Mutating a minibinder against a Streptomyces NUDIX hydrolase

The target is a NUDIX hydrolase from Streptomyces: MWDGGSRTVLNGIGVHLHLEDAEGRVLLGLRHPDSKYAGDTWHYLAGRCEQESALTCLVREAWEEAGLVLDPADVELAHVVHVVDAPGRLPLMQLVFRARRWQGTPEIREPDKCLTWQWWPRHELPDRIVSYTRTAITAISEGRAYSQLGW

The starting minibinder is: MDYSIFLYLEGASEKFIKLGLEVKDEPFFSFAHLFESKKKGGKKRALLVLKFDDDDDDDDDNEKKFEKELKKVKKIVKKYKDEVKVEIAVFER

This is the structural model for those sequences.
Amino acid sequence: MWDGGSRTVLNGIGVHLHLEDAEGRVLLGLRHPDSKYAGDTWHYLAGRCEQESALTCLVREAWEEAGLVLDPADVELAHVVHVVDAPGRLPLMQLVFRARRWQGTPEIREPDKCLTWQWWPRHELPDRIVSYTRTAITAISEGRAYSQLGW
Amino acid sequence: MDYSIFLYLEGASEKFIKLGLEVKDEPFFSFAHLFESKKKGGKKRALLVLKFDDDDDDDDDNEKKFEKELKKVKKIVKKYKDEVKVEIAVFER
């Protein structure tokens, strides 16, 4: 079989924070309407990796965006969504980490990016939620490790 | 470990190293984690996580020991206040 046009492509790395409170509600943030991606839509606390490991990125973003302190020892990878957001866009590996404990109450530290933080029951997620965030929340509750979206 | 200190740093990387070496001289802490990242415009960020390393689990003066050592770390951090932006958080398990 000939495959002369096939080439590997780079994937971006996104990190996402899956927190559950004592009632099993999940923390989501409402993205600012002016966001270039998914404005006015609910999403995990998230960031893209810079020159850093994914775990370091998550701990940094949790502090920078929400004032949450995460000990890396309390964090585990819970799910991966391999995503293509639109035709022709490079794929993303969306790494979803679960923290079994943290310190702090979510703050709006970047108001030009996030309007508010709310705890949502898993069975009553907002209609306006990023599709791979919804996919990940469902998959985590089912014990699944991997999902694909947009391929 | 019952206590950790999280130092969220922004500034020049050579100052992070100098700050980190002074903090590491304290006998009850070890580095649990260190990273650097680069912001657009050349400034760098780092996270230093210091674990309080007391081998006496049943010592009921452990909180007082930690508070004493935390004060020493804060004094060191204060020496760098004009060169490094530092935010400090304490994590208690």

The structures and binding effects described here may be plausible, but all are computed predictions, not measurements.

Problem: The starting design is the first incumbent, or best so far. Its Phe6 packs against target Val69, Leu70 and Asp71, and its Tyr8 against Trp63. What happens with asparagine in place of Phe6 and phenylalanine in place of Tyr8?

Solution: The variant scores far below the incumbent, with no reliable bound structure. A ring and a hydroxyl leave the first strand together, so neither mutation can be singled out.

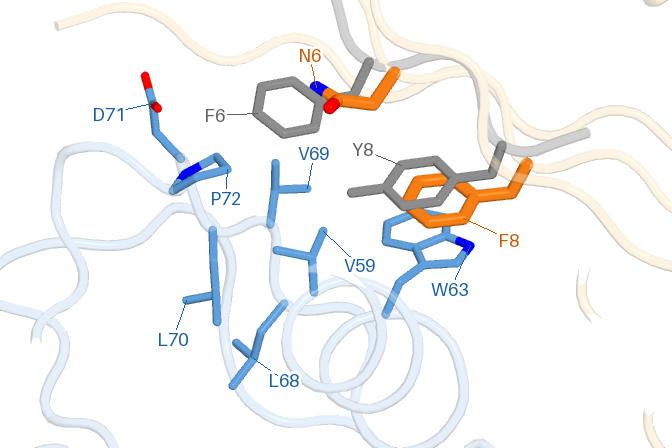
Asn6 and Phe8 near target Trp63, Val69 and Leu70, with old side chains gray, new ones orange and target residues blue. Here and below, any dashes link polar atoms that lie close in one sampled model; the text follows the consensus of the predictions, so the two can differ.

Problem: On the binder's third strand, Arg45 forms salt bridges with target Glu50 and Glu64 and lies against Arg60, while Leu47 touches Val59. How do histidine in place of Arg45 and tyrosine in place of Leu47 fare?

Solution: They are predicted to destabilize the complex greatly, leaving its geometry uncertain. Histidine is short and mostly uncharged, a poor partner for glutamates, and tyrosine may crowd the target's helix.

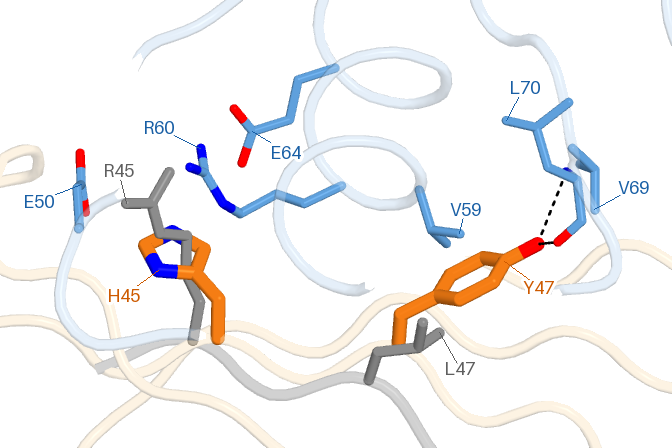
His45 and Tyr47 near target Glu50, Val59, Arg60 and Glu64.

Problem: Binder Phe91, on the fourth strand, rests on target Val69, Asp71, Trp102 and Gln103. What does methionine in place of Phe91 do?

Solution: It scores about level with the incumbent, which stays. Met91 keeps Val69, Trp102 and Gln103 but loses Asp71, suggesting that a flexible nonpolar chain can do much of the ring's work.

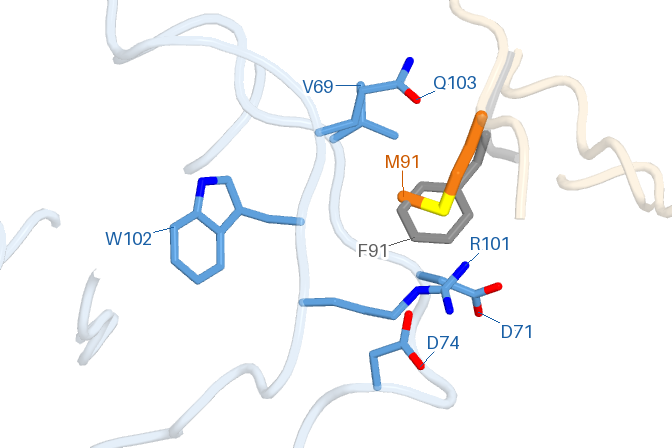
Methionine in place of Phe91, near target Val69, Trp102 and Gln103.

Problem: Binder Phe35, on the second strand, lies against target Thr56 and Arg60, and Ala89 against Trp63. What follows from glutamate in place of Phe35 and glycine in place of Ala89?

Solution: The pair scores above the incumbent and replaces it. Glu35 hydrogen-bonds to target Thr56 and to both the side chain and backbone of Ser53, while Gly89 only grazes Trp63 and Val69. Binder Ser37 now meets Glu52, and binder Lys38 makes a backbone hydrogen bond with target Gln51. The salt bridge from binder Lys51 to Asp71 is lost, as is Val90's backbone bond to Gln103. A carboxylate plausibly suits the hydroxyls near the start of the target's helix, though the glycine may also contribute.

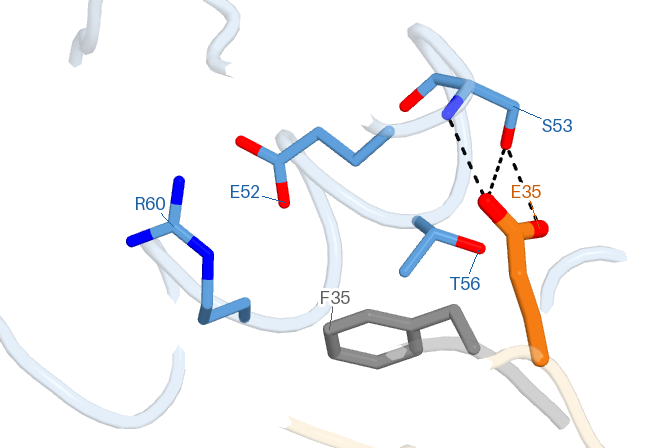
Glutamate in place of Phe35, near target Glu52, Ser53, Thr56 and Arg60.

Problem: Binder Lys39 brushes target Glu50, and Leu47 sits on Val59. How does the design take glutamine in place of Lys39 and tyrosine in place of Leu47?

Solution: It falls far below the incumbent and cannot be placed on the target with confidence. Tyr47 has now appeared in two poor variants, hinting that its ring is too bulky, although losing a positive charge near Glu50 could also matter.

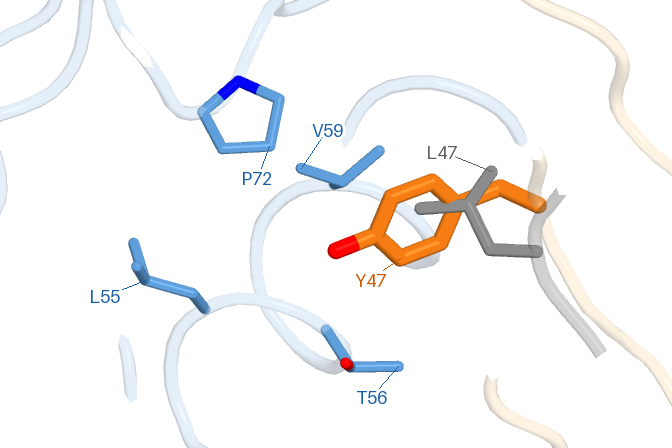
Tyrosine in place of Leu47, near target Leu55, Thr56 and Val59.

Problem: Binder Glu35 bonds to target Ser53 and Thr56, and Gly89 lies lightly against Trp63 and Val69. What about tyrosine in place of Glu35 and lysine in place of Gly89?

Solution: This step is predicted to destabilize the complex severely, and no trustworthy arrangement emerges. Tyrosine gives up the carboxylate, but the start tolerated a ring there, so suspicion also falls on the long, charged lysine beside nonpolar target residues.

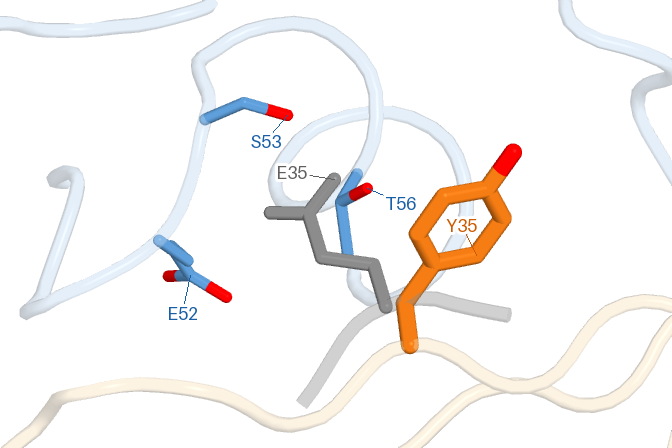
Tyrosine in place of Glu35, laid onto the earlier design's pose near target Glu52, Ser53 and Thr56.

Problem: Binder Val90 skims target Val69 and Gln103, and Glu92 makes a backbone hydrogen bond to Gln103. What comes of leucine in place of Val90 and asparagine in place of Glu92?

Solution: The result scores below the incumbent. Both positions keep their contacts, but farther off, binder Lys38 loses its backbone bond with target Gln51 as Lys40 gains one to Glu50. The local contacts do not explain the decline.

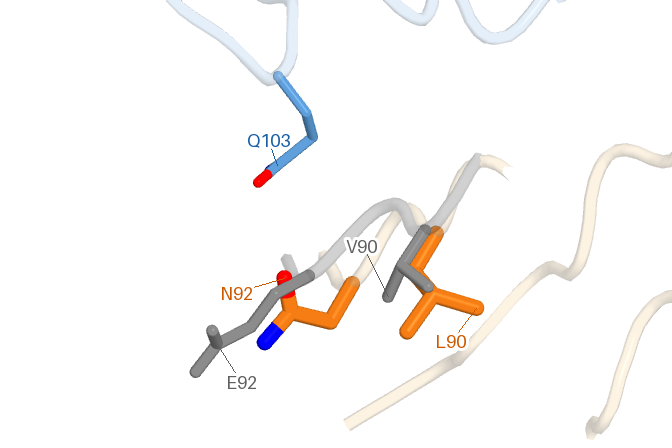
Leu90 and Asn92 near target Gln103.

Problem: Binder Lys44, on the third strand, has no lasting contact with the target. Does histidine in place of Lys44 matter?

Solution: It scores far below the incumbent, with no dependable binding mode. Contacts offer no explanation; an effect on the binder's own fold or charge is possible.

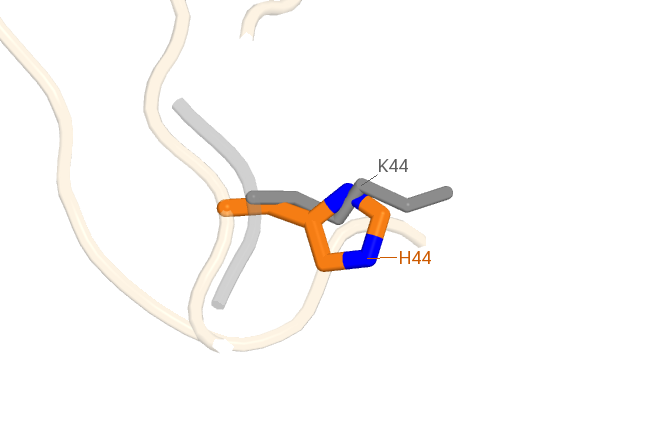
Histidine in place of Lys44, with no target residue close enough to draw.

Problem: Binder Phe6 covers the target loop from Val69 to Pro72, and Leu47 contacts Val59. What is the effect of leucine in place of Phe6 and glutamine in place of Leu47?

Solution: A large destabilization is predicted, and the binder's position becomes unclear. Glutamine puts a polar amide against nonpolar Val59. Leu47 has been replaced in three poor variants, which suggests that it matters, but each carried a second mutation.

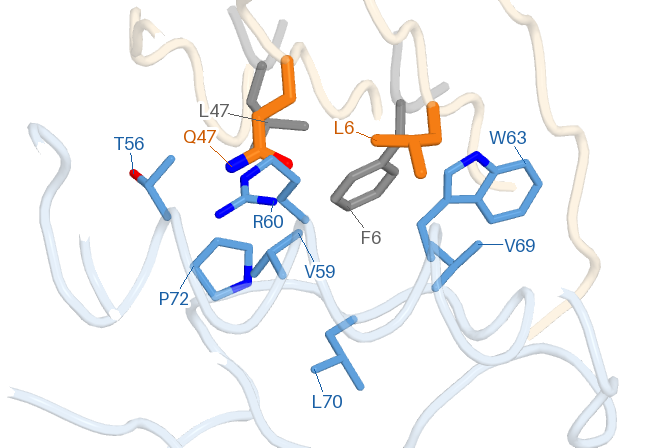
Leu6 and Gln47 near target Val59, Val69, Leu70 and Pro72.

Problem: Binder Ser4, on the first strand, makes no steady target contact. How does threonine in place of Ser4 compare?

Solution: The incumbent stays, as the variant scores below it. Thr4 just reaches target Asp71. An added methyl beside a carboxylate may be unhelpful, but so faint a contact explains little.

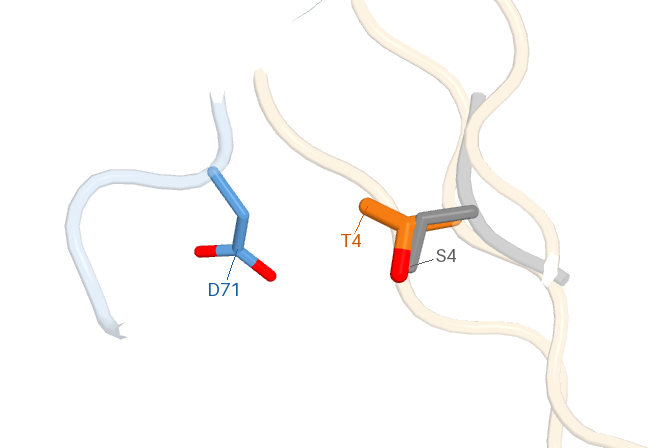
Threonine in place of Ser4, near target Asp71.

Problem: Binder Ser37 touches target Glu52, while Arg93 forms salt bridges with Asp71 and Asp74 and lies near the like-charged Arg101. What happens with arginine in place of Ser37 and lysine in place of Arg93?

Solution: Together they score far below the incumbent and yield no convincing complex. Arg37 may be too large despite its complementary charge, or lysine may span the aspartates less well than arginine's broad guanidinium group.

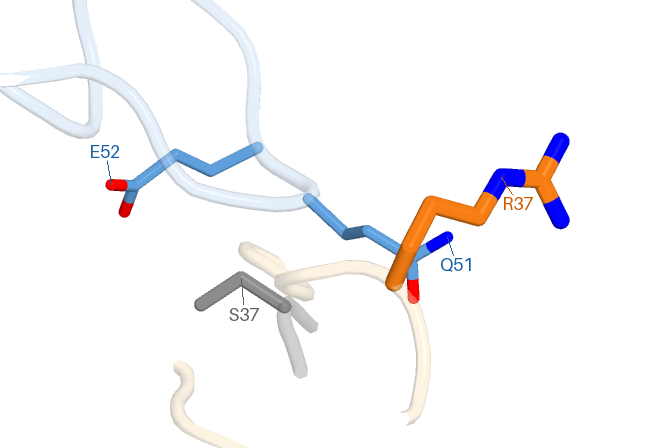
Arginine in place of Ser37, laid onto the earlier design's pose near target Gln51 and Glu52.

Problem: In the incumbent, which carries Glu35 and Gly89, Phe91 contacts target Val69, Asp71, Arg101, Trp102 and Gln103. What does methionine in place of Phe91 do in this setting?

Solution: It is predicted to stabilize the complex and is carried forward. Met91 gives up Arg101, keeps the others and adds Leu70, while binder His33 gains contact with Pro72. The flexible chain may settle between the target's loops better in this background. A mutation that was neutral earlier can help once other positions have changed.

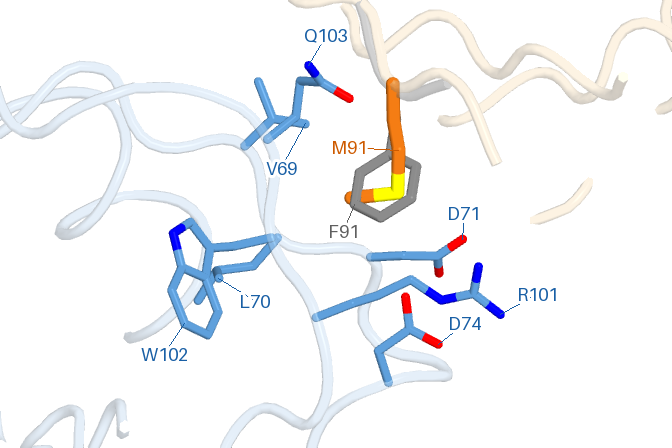
Methionine in place of Phe91, near target Val69, Leu70, Asp71, Trp102 and Gln103.

Problem: Binder Tyr8 leans on target Trp63, and Met91 on Val69, Leu70, Asp71, Trp102 and Gln103. How do phenylalanine in place of Tyr8 and glutamate in place of Met91 fare?

Solution: They score far below the incumbent, without a credible bound structure. Glutamate would bring a negative charge into a largely nonpolar patch beside Asp71. Yet Phe8 also appeared in the poor first step, so the missing hydroxyl may share responsibility.

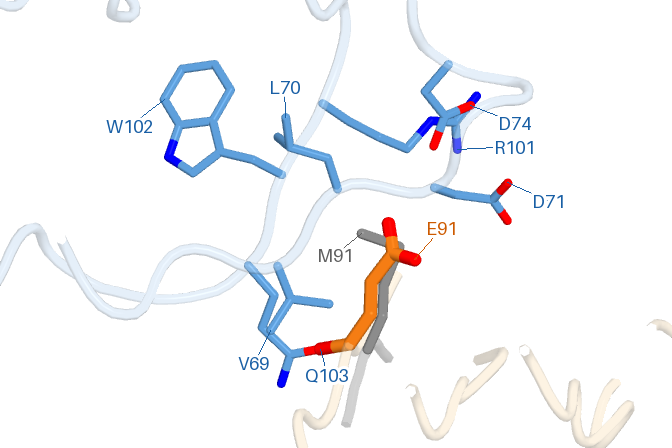
Glutamate in place of Met91, near target Val69, Asp71, Asp74 and Trp102.

Problem: Binder Lys38 packs against target Gln51, and their backbones share a hydrogen bond. What does proline in place of Lys38 bring?

Solution: It is predicted to destabilize the complex. Pro38 touches Glu50 and Glu52 instead, and binder Ser37 gains a hydrogen bond to Glu52, but the His33 contact with Pro72 and the Glu92 bond to Gln103 disappear. Proline has no amide hydrogen and restricts the backbone, which probably disrupts the pairing with Gln51.

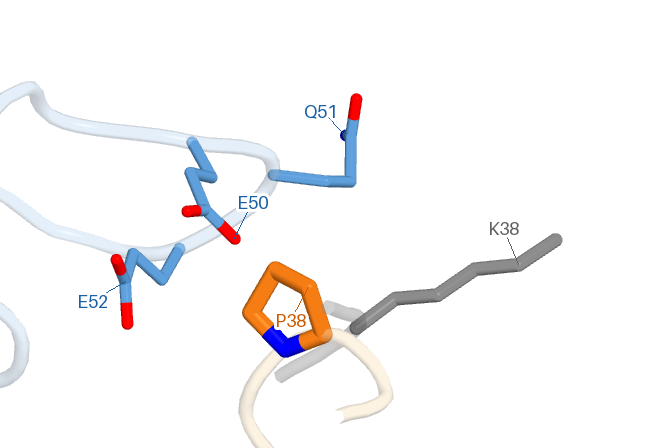
Proline in place of Lys38, near target Glu50, Gln51 and Glu52.

Problem: Binder Glu35 bonds to target Ser53 and Thr56, while Arg45 pairs with Glu50 and lies against Arg60. What follows from glutamine in place of Glu35 and methionine in place of Arg45?

Solution: The variant lands far below the incumbent, its placement unresolved. Methionine avoids repulsion from Arg60 but cannot form a salt bridge, and glutamine generally accepts hydrogen bonds less strongly than glutamate. Either loss could be responsible.

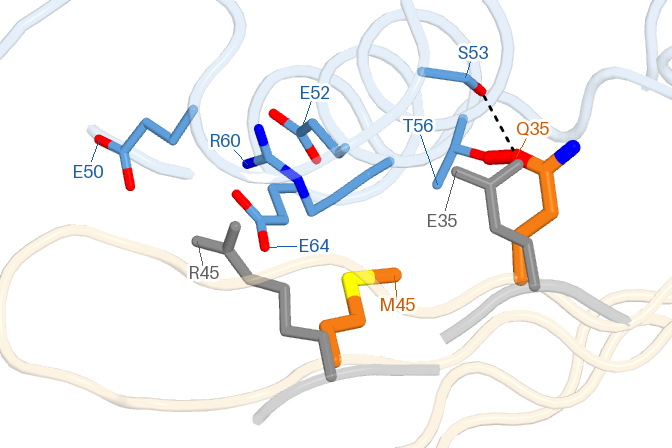
Gln35 and Met45 near target Glu50, Ser53, Thr56 and Arg60.

Problem: Binder His33 hydrogen-bonds to target Thr56 and touches Pro72, while Asp61, in the binder's second helix, has no steady target contact. What about tyrosine in place of His33 and isoleucine in place of Asp61?

Solution: This step scores above the incumbent, and both mutations are kept. Tyr33 makes the same contacts as histidine, and Ile61 remains out of contact, so the gain has no clear source. The larger ring may cover Pro72 better, or removing a charge from an aspartate-rich stretch may help the binder itself.

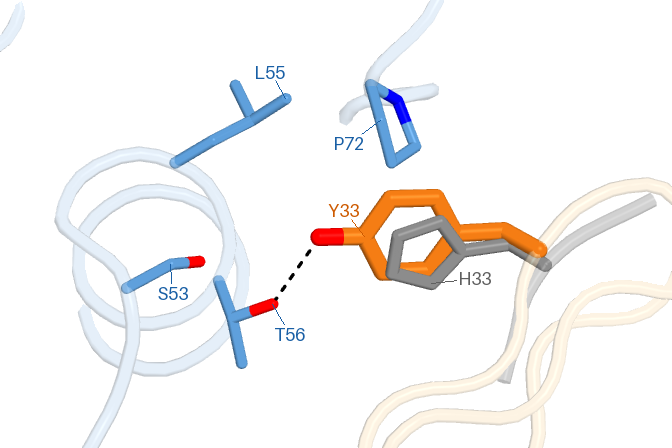
Tyrosine in place of His33, near target Leu55, Thr56 and Pro72.

Problem: Binder Leu7, on the first strand, has no regular contact with the target. How does isoleucine in place of Leu7 perform?

Solution: It scores far below the incumbent, and no well-defined complex is found. Contacts do not account for this. Leu7 presumably faces the binder's core, where different branching could disturb the packing.

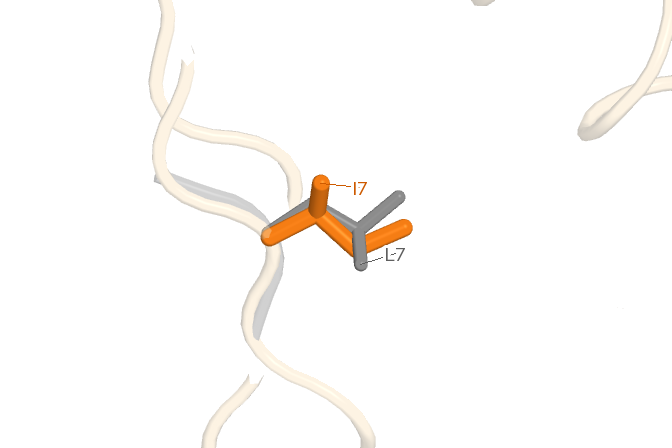
Isoleucine in place of Leu7, with no target residue close enough to draw.

Problem: Binder Phe6 rests on target Val69, Leu70 and Asp71. What does asparagine in place of Phe6 do on its own?

Solution: It is predicted to stabilize the complex and becomes the incumbent. Asn6 still touches Val69 and hydrogen-bonds to the backbone of Leu70, while binder Leu47 gains contact with Thr56 and Val49 with Pro72. The small amide probably satisfies an exposed backbone group and lets the sheet sit closer. The first step's poor result may therefore reflect Phe8 or the different background.

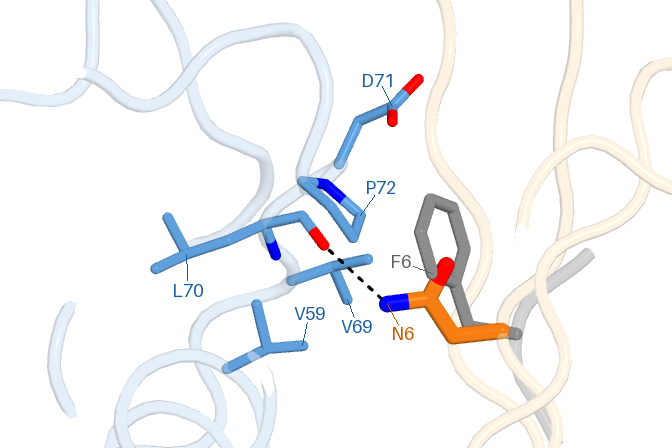
Asparagine in place of Phe6, near target Val69, Leu70, Asp71 and Pro72.

The best design overall carries Asn6, Tyr33, Glu35, Ile61, Gly89 and Met91. It scores far above the start, with a confidently predicted interface: MDYSINLYLEGASEKFIKLGLEVKDEPFFSFAYLEESKKKGGKKRALLVLKFDDDDDDDDINEKKFEKELKKVKKIVKKYKDEVKVEIGVMER

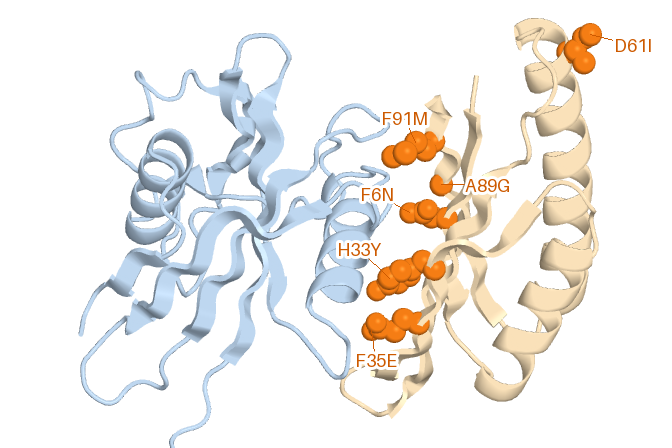
The final complex, with the target pale blue, the binder pale orange and side chains that differ from the start as orange spheres.

The predictions favor a binder sheet with nonpolar contacts ringed by well-placed polar groups. Leucine at binder position 47 covers target Val59, methionine at 91 lies on Val69 and Trp102, tyrosine at 8 meets Trp63, and tyrosine at 33 touches Leu55 and Pro72 while bonding to Thr56. Asparagine at 6 suits the Leu70 backbone, and glutamate at 35 suits Ser53 and Thr56. At the edges, binder Arg45 pairs with Glu50 and Glu52, Arg93 with Asp71 and Asp74, and Lys51 with Asp71, while the backbones of Lys38 and Glu92 bond to target Gln51 and Gln103.

The predictions disfavor proline at binder position 38, threonine at 4, isoleucine at 7 and histidine at 44, the last two replacing residues that make no steady target contact. Less certainly, since these mutations came in pairs, they argue against bulky or polar residues at 47, charges at 89 or 91, and giving up Tyr8, Arg45 or Arg93.